Fitting a minibinder to a LAGLIDADG homing endonuclease domain

A methionine on a helix of the target lies at the middle of this binding site, with other nonpolar side chains nearby and charged ones around the edge. The target is a LAGLIDADG homing endonuclease domain-containing protein from an unclassified Nitrososphaerota, and the binder is a helical protein of 91 residues. Every structure here, and every verdict on whether a change helps, hurts or maintains binding, comes from computation rather than experiment.

Target sequence: MLEVNKKIQPGFFCDKSILENGIEFIGFINKLGRMEGAIFNSDINLTGERKEMYMMQLRLQSSMQDDFDSELGPVSYNVTERGKSKFVSIVNFPYIVLAIMKKSKNHIAAIGKIKTAIRNFPNFNRETTVKESDLV

Starting binder sequence: GEVRRALGSFDISGLSPEELREFLRPFLLALLSRKAAQLKRAGAENIDEELEEFFEEFLEVVRELFEEKGYDESEAIEEAREIFREFMRRR

Folding the sequences together gives this model.
Amino acid sequence: MLEVNKKIQPGFFCDKSILENGIEFIGFINKLGRMEGAIFNSDINLTGERKEMYMMQLRLQSSMQDDFDSELGPVSYNVTERGKSKFVSIVNFPYIVLAIMKKSKNHIAAIGKIKTAIRNFPNFNRETTVKESDLV
Amino acid sequence: GEVRRALGSFDISGLSPEELREFLRPFLLALLSRKAAQLKRAGAENIDEELEEFFEEFLEVVRELFEEKGYDESEAIEEAREIFREFMRRR
């Protein structure tokens, strides 16, 4: 126990079947702005330093949004629509879950499926208990 | 300022010196990239000088952080300067 300081990689517990519905990438960004794990059919089109910068920027954005939680309530998710796809960042403590999907995909339905998948995996449930009030 | 506000949103209290340096690398890159984009959108004429001032703020924050923890900041400062130099060269 004391010699195992690495977190279980959350991306490895997700069933790949979740990618069948037009979700191309699901990644987990930790509290320090690093991607701890991902499952995908098509990786994010960023490499090395650019990928690290992007992950940190998503965490920083989330942190800035949290400044208004007492006035506006907590953020559930963000959607950024780009040229060919939607980038959805889902707040799921302690992670920000980045999901990349086709523009035609219903992101509200996709978010629900992703949150359900996270809740249903045993190893993830030990670190991130999802209450019904936190569901989309 | 801006660097301190961004840093304050992270829980880095349990990090070793090496872990702090590993965190600070992508953190600095993200901040520099965002600042450069902001300055360009604003039409700033002296972007390089503004980025240098921003980087000096970052170094001050790093020095304070390492001093608070009782850590030697030398390697973190050297790594940050190398990162900044490379960032500016590639712009």
């Amino acid at each position: 126990m004391l010699e195992v300081n690495k977190k279980i990689q959350p991306g490895f517990f997700c069933d790949k079947s979740i990618l069948e519905n037009g979700i191309e990438f699901i990644g987990f960004i930790n509290k320090l702005g690093r991607m701890e794990g991902a499952i995908f059919n098509s990786d994010i089109n960023l490499t090395g330093e650019r990928k690290e910068m992007y992950m940190m920027q998503l965490r920083l954005q989330s942190s800035m949004q949290d400044d208004f939680d007492s006035e506006l309530g907590p953020v559930s998710y963000n959607v950024t629509e780009r040229g060919k796809s939607k980038f959805v960042s889902i707040v799921n403590f302690p992670y920000i879950v980045l999901a990349i999907m086709k523009k035609s995909k219903n992101h509200i339905a996709a978010i629900g499926k992703i949150k359900t998948a996270i809740r249903n995996f045993p190893n993830f449930n030990r670190e991130t208990t999802v209450k019904e009030s936190d569901l989309v | 300022g801006e660097v301190r506000r961004a840093l304050g949103s992270f829980d880095i209290s349990g990090l070793s010196p090496e872990e702090l340096r590993e965190f600070l690398r992508p953190f600095l890159l993200a901040l520099l990239s965002r600042k450069a984009a902001q300055l360009k959108r604003a039409g700033a004429e002296n972007i390089d000088e503004e980025l240098e001032e921003f980087f000096e703020e970052f170094l001050e924050v790093v020095r304070e952080l390492f001093e608070e923890k009782g850590y030697d900041e030398s390697e973190a400062i050297e790594e940050a300067r190398e990162i900044f130099r490379e960032f500016m060269r590639r712009r």

The central methionine is the target's M56. Around it sit the binder's F10, from a loop, and F23, P26, F27 and A30, from the second helix. The binder's F10, L15 and F23 also cover target L32, while its L29 rests against target E49 and M53. At the edges, binder S9 hydrogen-bonds to target S63, and binder R90 forms a salt bridge with target E49. All changes are made in the binder, and each design is compared with the working design, the best so far, which is initially the starting sequence.

The first design, P26W/F27W, comes out behind in the prediction. Both positions originally touch the target's M56. W27 still does, but W26 leaves it, keeping target E52 and reaching E49. Two bulky indole rings may be too much for this stretch of helix, and new backbone hydrogen bonds to target S63 do not compensate.

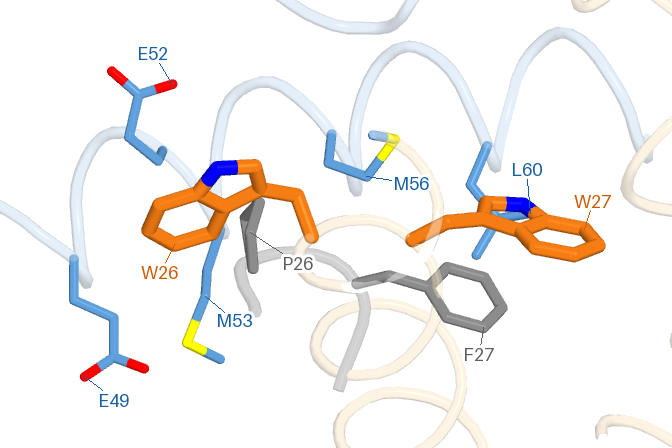
P26W/F27W beside target E49, E52, M53, M56 and L60, with old side chains in gray, new ones in orange and target residues in blue. Only one of the repeated predictions is pictured each time, with dashes for its possible hydrogen bonds; the discussion ignores those that don't recur across predictions.

L15M/S33Y is predicted to diminish binding. In the loop, M15 meets the target's L32 as the leucine did, and on the second helix Y33 lies against target M53, which the serine only grazed. Although binder R25 gains a salt bridge to target E52, binder F23 loses touch with L32, and that loss of nonpolar contact may outweigh the gains.

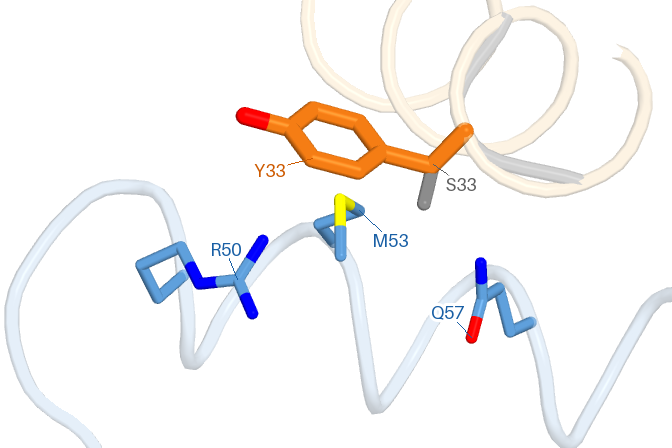
S33Y with target R50, M53 and Q57, the old binder overlaid on the new pose.

With E22I/L29F, the design falls behind in the prediction. Position 22 only brushes the target's R34, whichever side chain it carries. L29 spans target E49 and M53, whereas F29 keeps only E49, suggesting that the flat ring fits against the methionine less well than leucine does.

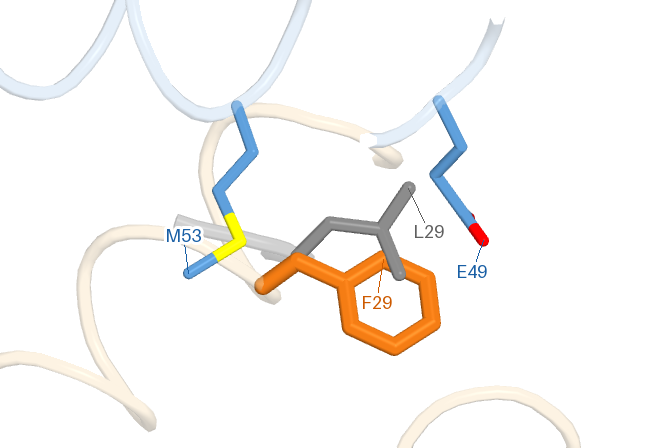
L29F beside target E49 and M53.

S33A/A76V leaves predicted binding essentially unchanged. A33 settles against the target's M53, a little more contact than the serine made, while position 76 in the fourth helix has no lasting contact before or after. The starting sequence remains the working design.

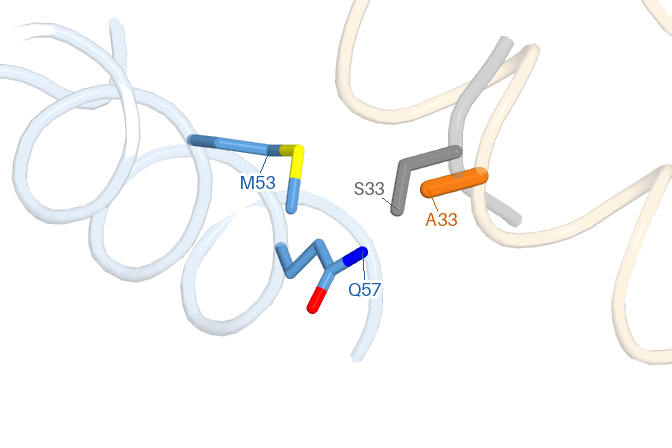
S33A beside target M53 and Q57.

F23Y is predicted to diminish binding. The ring still touches the target's L32 and M56, and its new hydroxyl allows a hydrogen bond to the L32 backbone. However, binder F10 and D11 make new contacts along that target loop, and both F10 and binder A30 lose M56. The added bond seems to come at the expense of packing at the center.

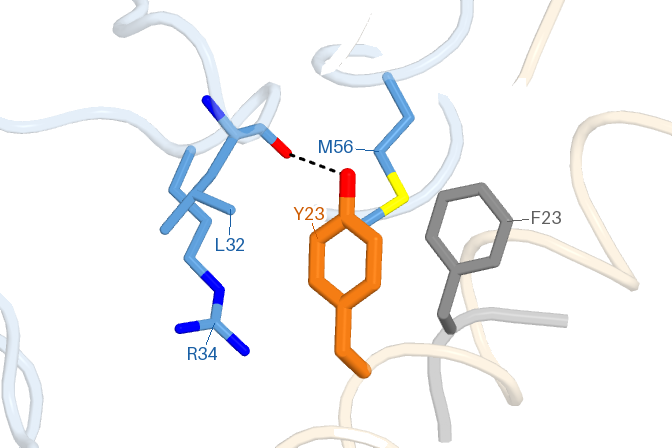
F23Y among target L32, R34 and M56.

The design carrying F27L/E86R comes out ahead in the prediction. F27 touched only the target's M56, while the smaller L27 reaches L60 as well. In the fourth helix, E86 had no steady partner, but the positively charged R86 forms a salt bridge with target E49. Binder R25 also pairs with target E52. Better nonpolar fit and better charge matching could each contribute, and both changes enter the working design.

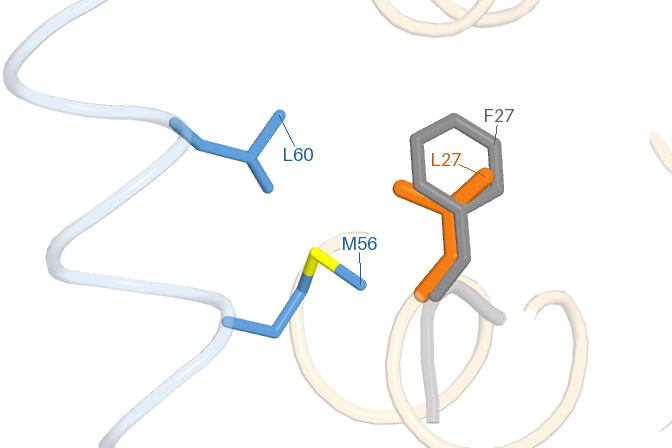
F27L beside target M56 and L60.

E19L is predicted to diminish binding sharply. The glutamate, on the second helix, has no persistent contact with the target, yet with leucine there the binder cannot be placed reliably. The contacts offer no explanation.

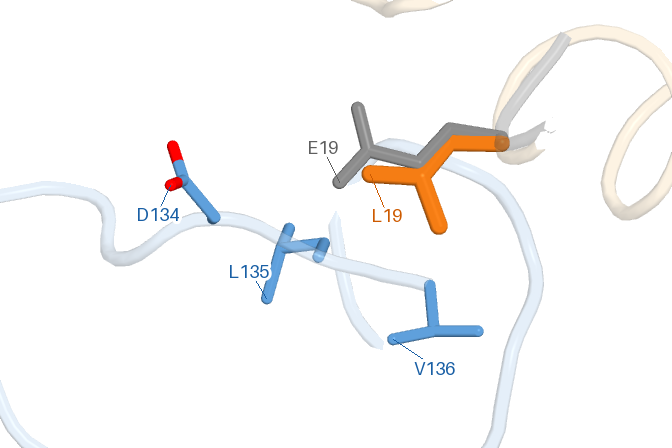
E19L overlaid on the earlier design's pose, with target D134, L135 and V136.

L27I/R34K lands far behind in the prediction. I27 touches the same target residues as leucine, M56 and L60. At binder position 34, arginine skims target L60 and M64, and lysine only M64. Binder S33 also loses a hydrogen bond it makes to target Q57 in the working design. Isoleucine branches close to the backbone and may fit the helix less comfortably, but these modest differences hardly account for so large a drop.

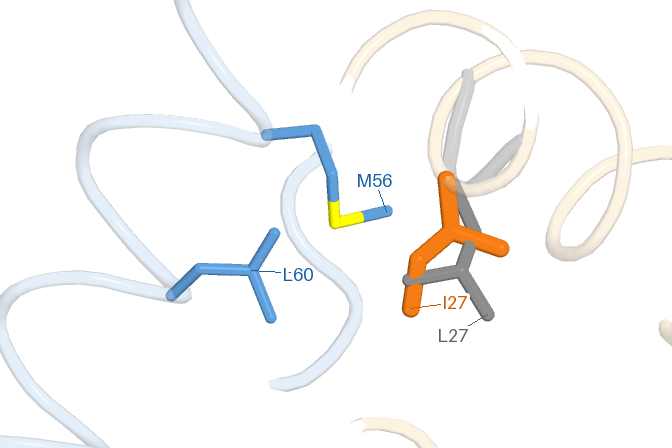
L27I beside target M56 and L60.

For S9D/E19A/S33A, the prediction is a steep loss of binding. No dependable pose emerges, so the new contacts are unknown. The changes remove the serines that hydrogen-bond to the target's S63 and Q57, and again replace binder E19. Since S33A was tolerated in an earlier design, suspicion falls more on the other two.

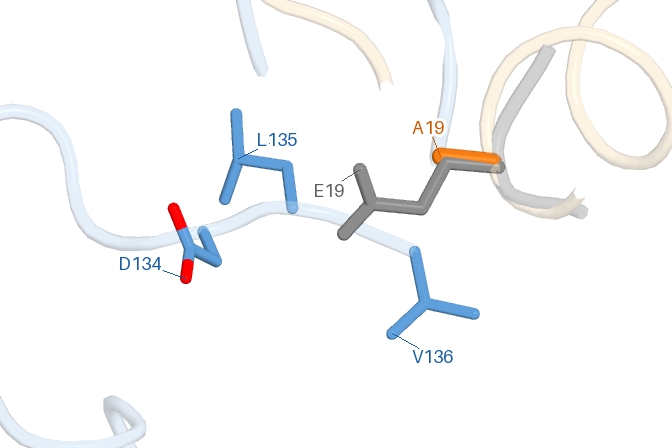
E19A overlaid on the earlier design's pose, with target D134, L135 and V136.

S9R is predicted to boost binding. From the first helix, the serine offered only a hydrogen bond to the target's S63. Arginine bonds to both the side chain and backbone of S63, lies along S63 and M64, and forms a salt bridge with target D67. Its long stem and positive tip appear well matched to a nonpolar patch with an acid beyond it. R9 joins the working design.

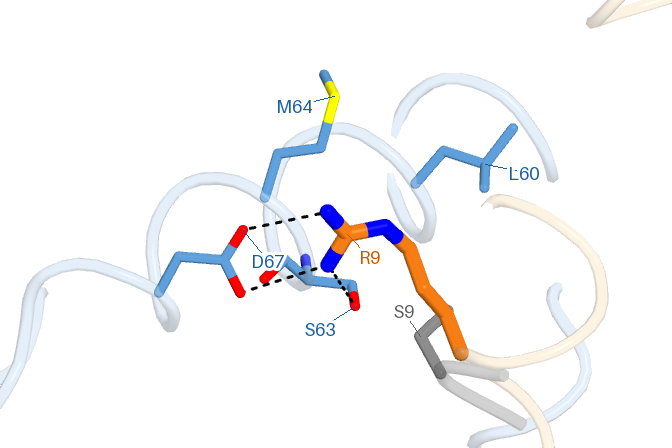
S9R beside target L60, S63, M64 and D67.

R9S/P26K comes out far behind in the prediction. The restored serine scarcely reaches the target's S63, and the contacts with M64 and D67 are gone. K26 keeps target E52 but gives up the proline's contact with M56 and brings a positive charge near target R34. Both changes plausibly cost something.

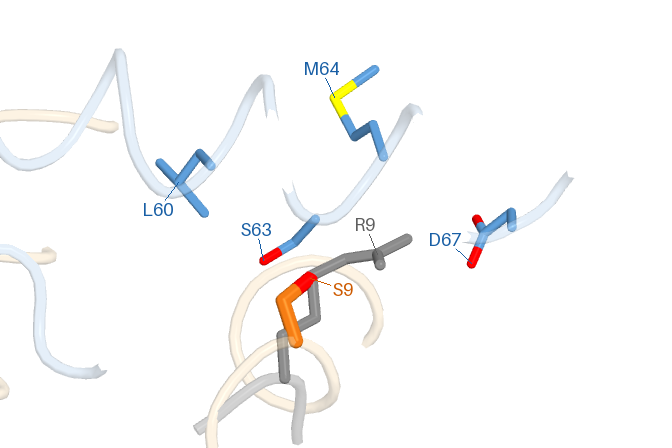
R9S beside target L60, S63, M64 and D67.

The single change R9E is predicted to diminish binding. Glutamate still rests on the target's S63, but it loses the arginine's hydrogen bonds and its contact with M64. It also faces target D67 with a like charge, which supports the inference that position 9 benefits from a positive one.

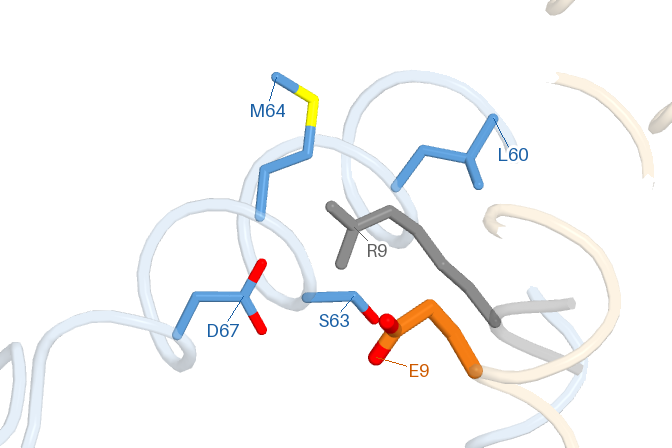
R9E beside target L60, S63, M64 and D67.

F10K/E22D puts the design far behind in the prediction. The phenylalanine nestles among the target's L32, M56, R59 and L60, whereas lysine finds no stable contact. The binder shifts, and its R9 comes away from target S63. D22 gains a salt bridge to target R34, and new polar bonds form to target R59, but these apparently cannot replace the aromatic ring.

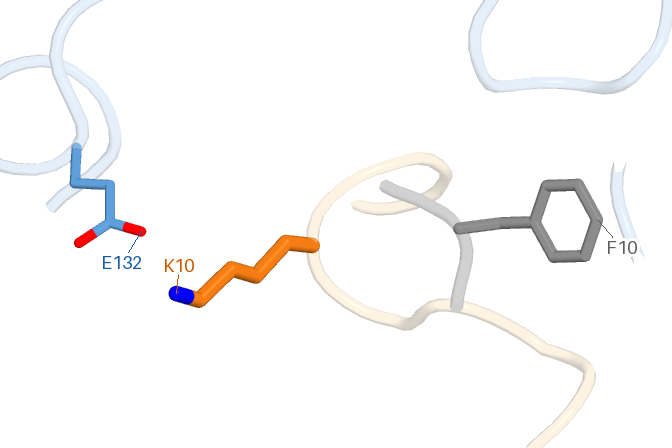
F10K with target E132, the old binder overlaid on the new pose.

F10L alone is predicted to diminish binding greatly. Leucine retains the target's R59 and L60 but misses L32 and M56, and binder R9 loses a hydrogen bond to target S63. Being nonpolar seems insufficient here, as it probably takes the ring's breadth to bridge the target's loop and helix.

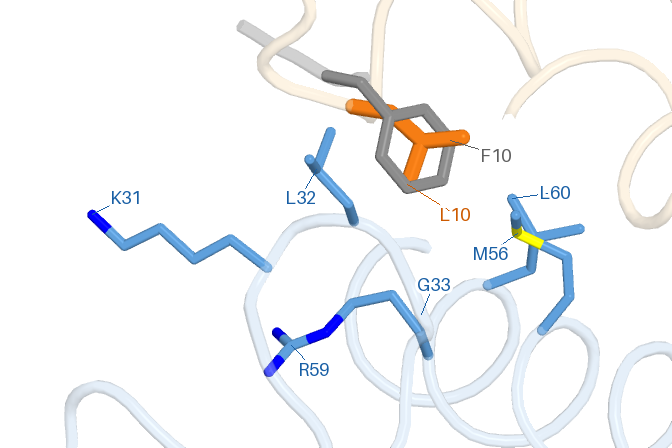
F10L among target K31, L32, G33, M56, R59 and L60.

D11A/A30Q comes out behind in the prediction. In the binder's loop, D11 lightly touches the target's M1 and L32, and alanine keeps only the faint contact with L32. Q30 preserves the contact that A30 made with target M56 and adds Q57. Nothing in these contacts clearly explains the decline.

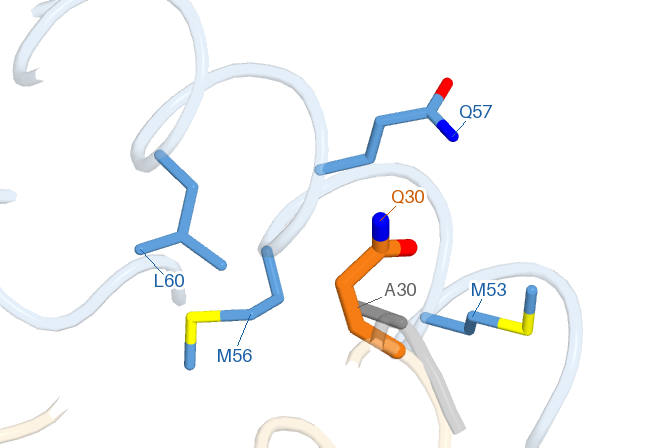
A30Q, from the D11A/A30Q design, beside target M53, M56, Q57 and L60.

A30P is predicted to diminish binding severely. Proline extends the alanine's contact with target M56 to M53 and Q57. But it lacks the backbone NH that helical hydrogen bonding requires, so strain in the second helix is a likely cause.

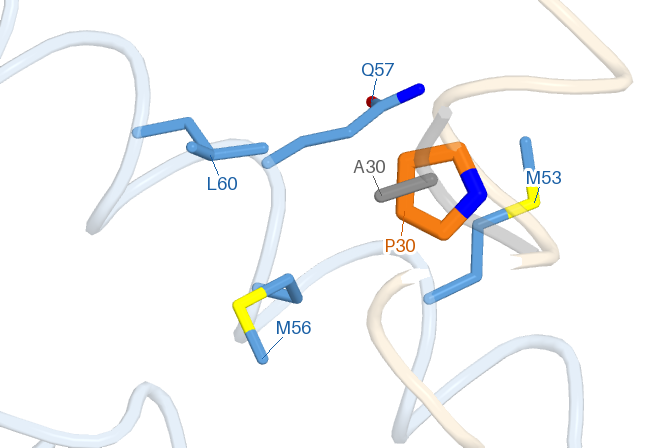
A30P beside target M53, M56, Q57 and L60.

A30Q by itself comes out about level in the prediction. Glutamine again touches the target's M56 and Q57, while binder R90 loses its salt bridge to target E49. This points to D11A as the likelier liability in the earlier pair, despite the aspartate's slight contact with the target.

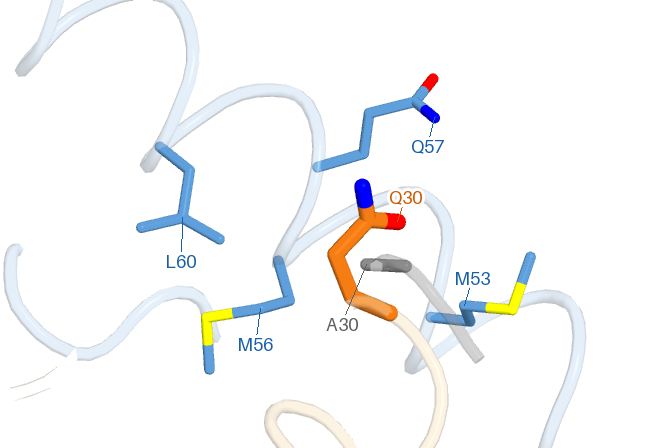
A30Q as a single change, beside target M53, M56, Q57 and L60.

A30V/R34M/I83T is predicted to boost binding. V30 adds the target's M53 and Q57 to the alanine's contact with M56, as proline did, but keeps its backbone NH. Binder position 34 trades a glancing contact with target M64 for one with L60, and position 83 stays at the fringe of target E49. The gain comes even though binder S33 leaves M53 and binder R90 exchanges its E49 salt bridge for proximity to the like-charged target R50. Valine's packing is a plausible contributor, but it is not tested alone, and all three changes pass into the working design.

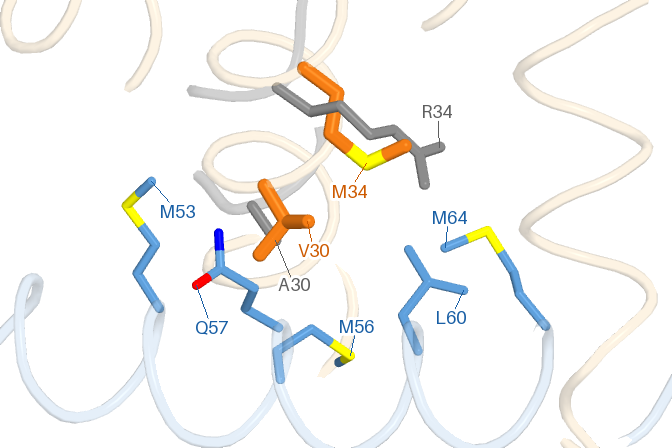
A30V and R34M beside target M53, M56, Q57, L60 and M64.

L27G comes out behind in the prediction. Leucine sits against the target's M56, which glycine hardly reaches. Removing the side chain probably leaves a gap and loosens the helix, and the return of the salt bridge from binder R90 to target E49 does not make up for it.

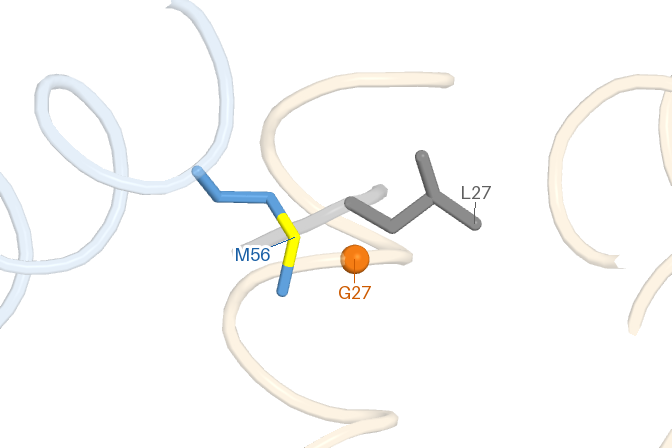
L27G beside target M56.

The best design overall therefore carries S9R/F27L/A30V/R34M/I83T/E86R. It comes out far ahead of the starting binder in the prediction, and its interface is modelled with confidence.

Final binder sequence: GEVRRALGRFDISGLSPEELREFLRPLLLVLLSMKAAQLKRAGAENIDEELEEFFEEFLEVVRELFEEKGYDESEAIEEARETFRRFMRRR

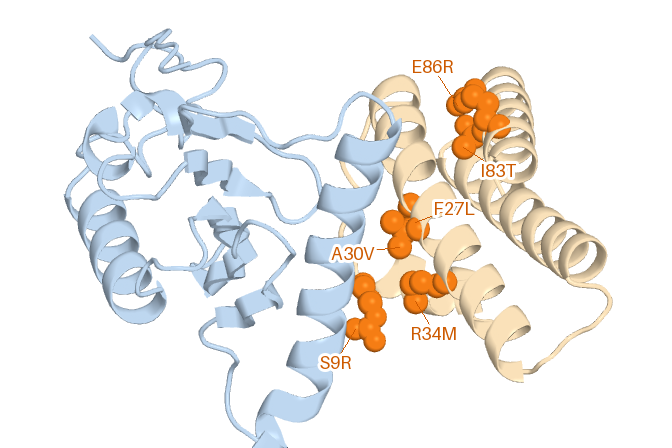
The final complex, with the target in pale blue, the binder in pale orange and side chains that differ from the start as orange spheres.

The predictions favor a binder that closely covers the target's M56 and its nonpolar neighbors L32, M53 and L60. Phenylalanine is preferred at binder position 10, bridging the target's loop and helix, and at 23, where tyrosine fares worse. Compact side chains complete the patch: leucine at 15, 27 and 29, proline at 26 and valine at 30. Around it, the predictions favor arginines facing the target's acids, with binder R9 at D67, R25 at E52 and R86 at E49. The evidence is clearest for R9, since several of the other preferences rest on changes made together.

The predictions disfavor an acid at binder position 9, leucine or lysine at 10, glycine at 27, proline at 30, and tryptophans at 26 and 27 together. They also argue for keeping the binder's E19, and probably its D11, even though neither makes much visible contact with the target.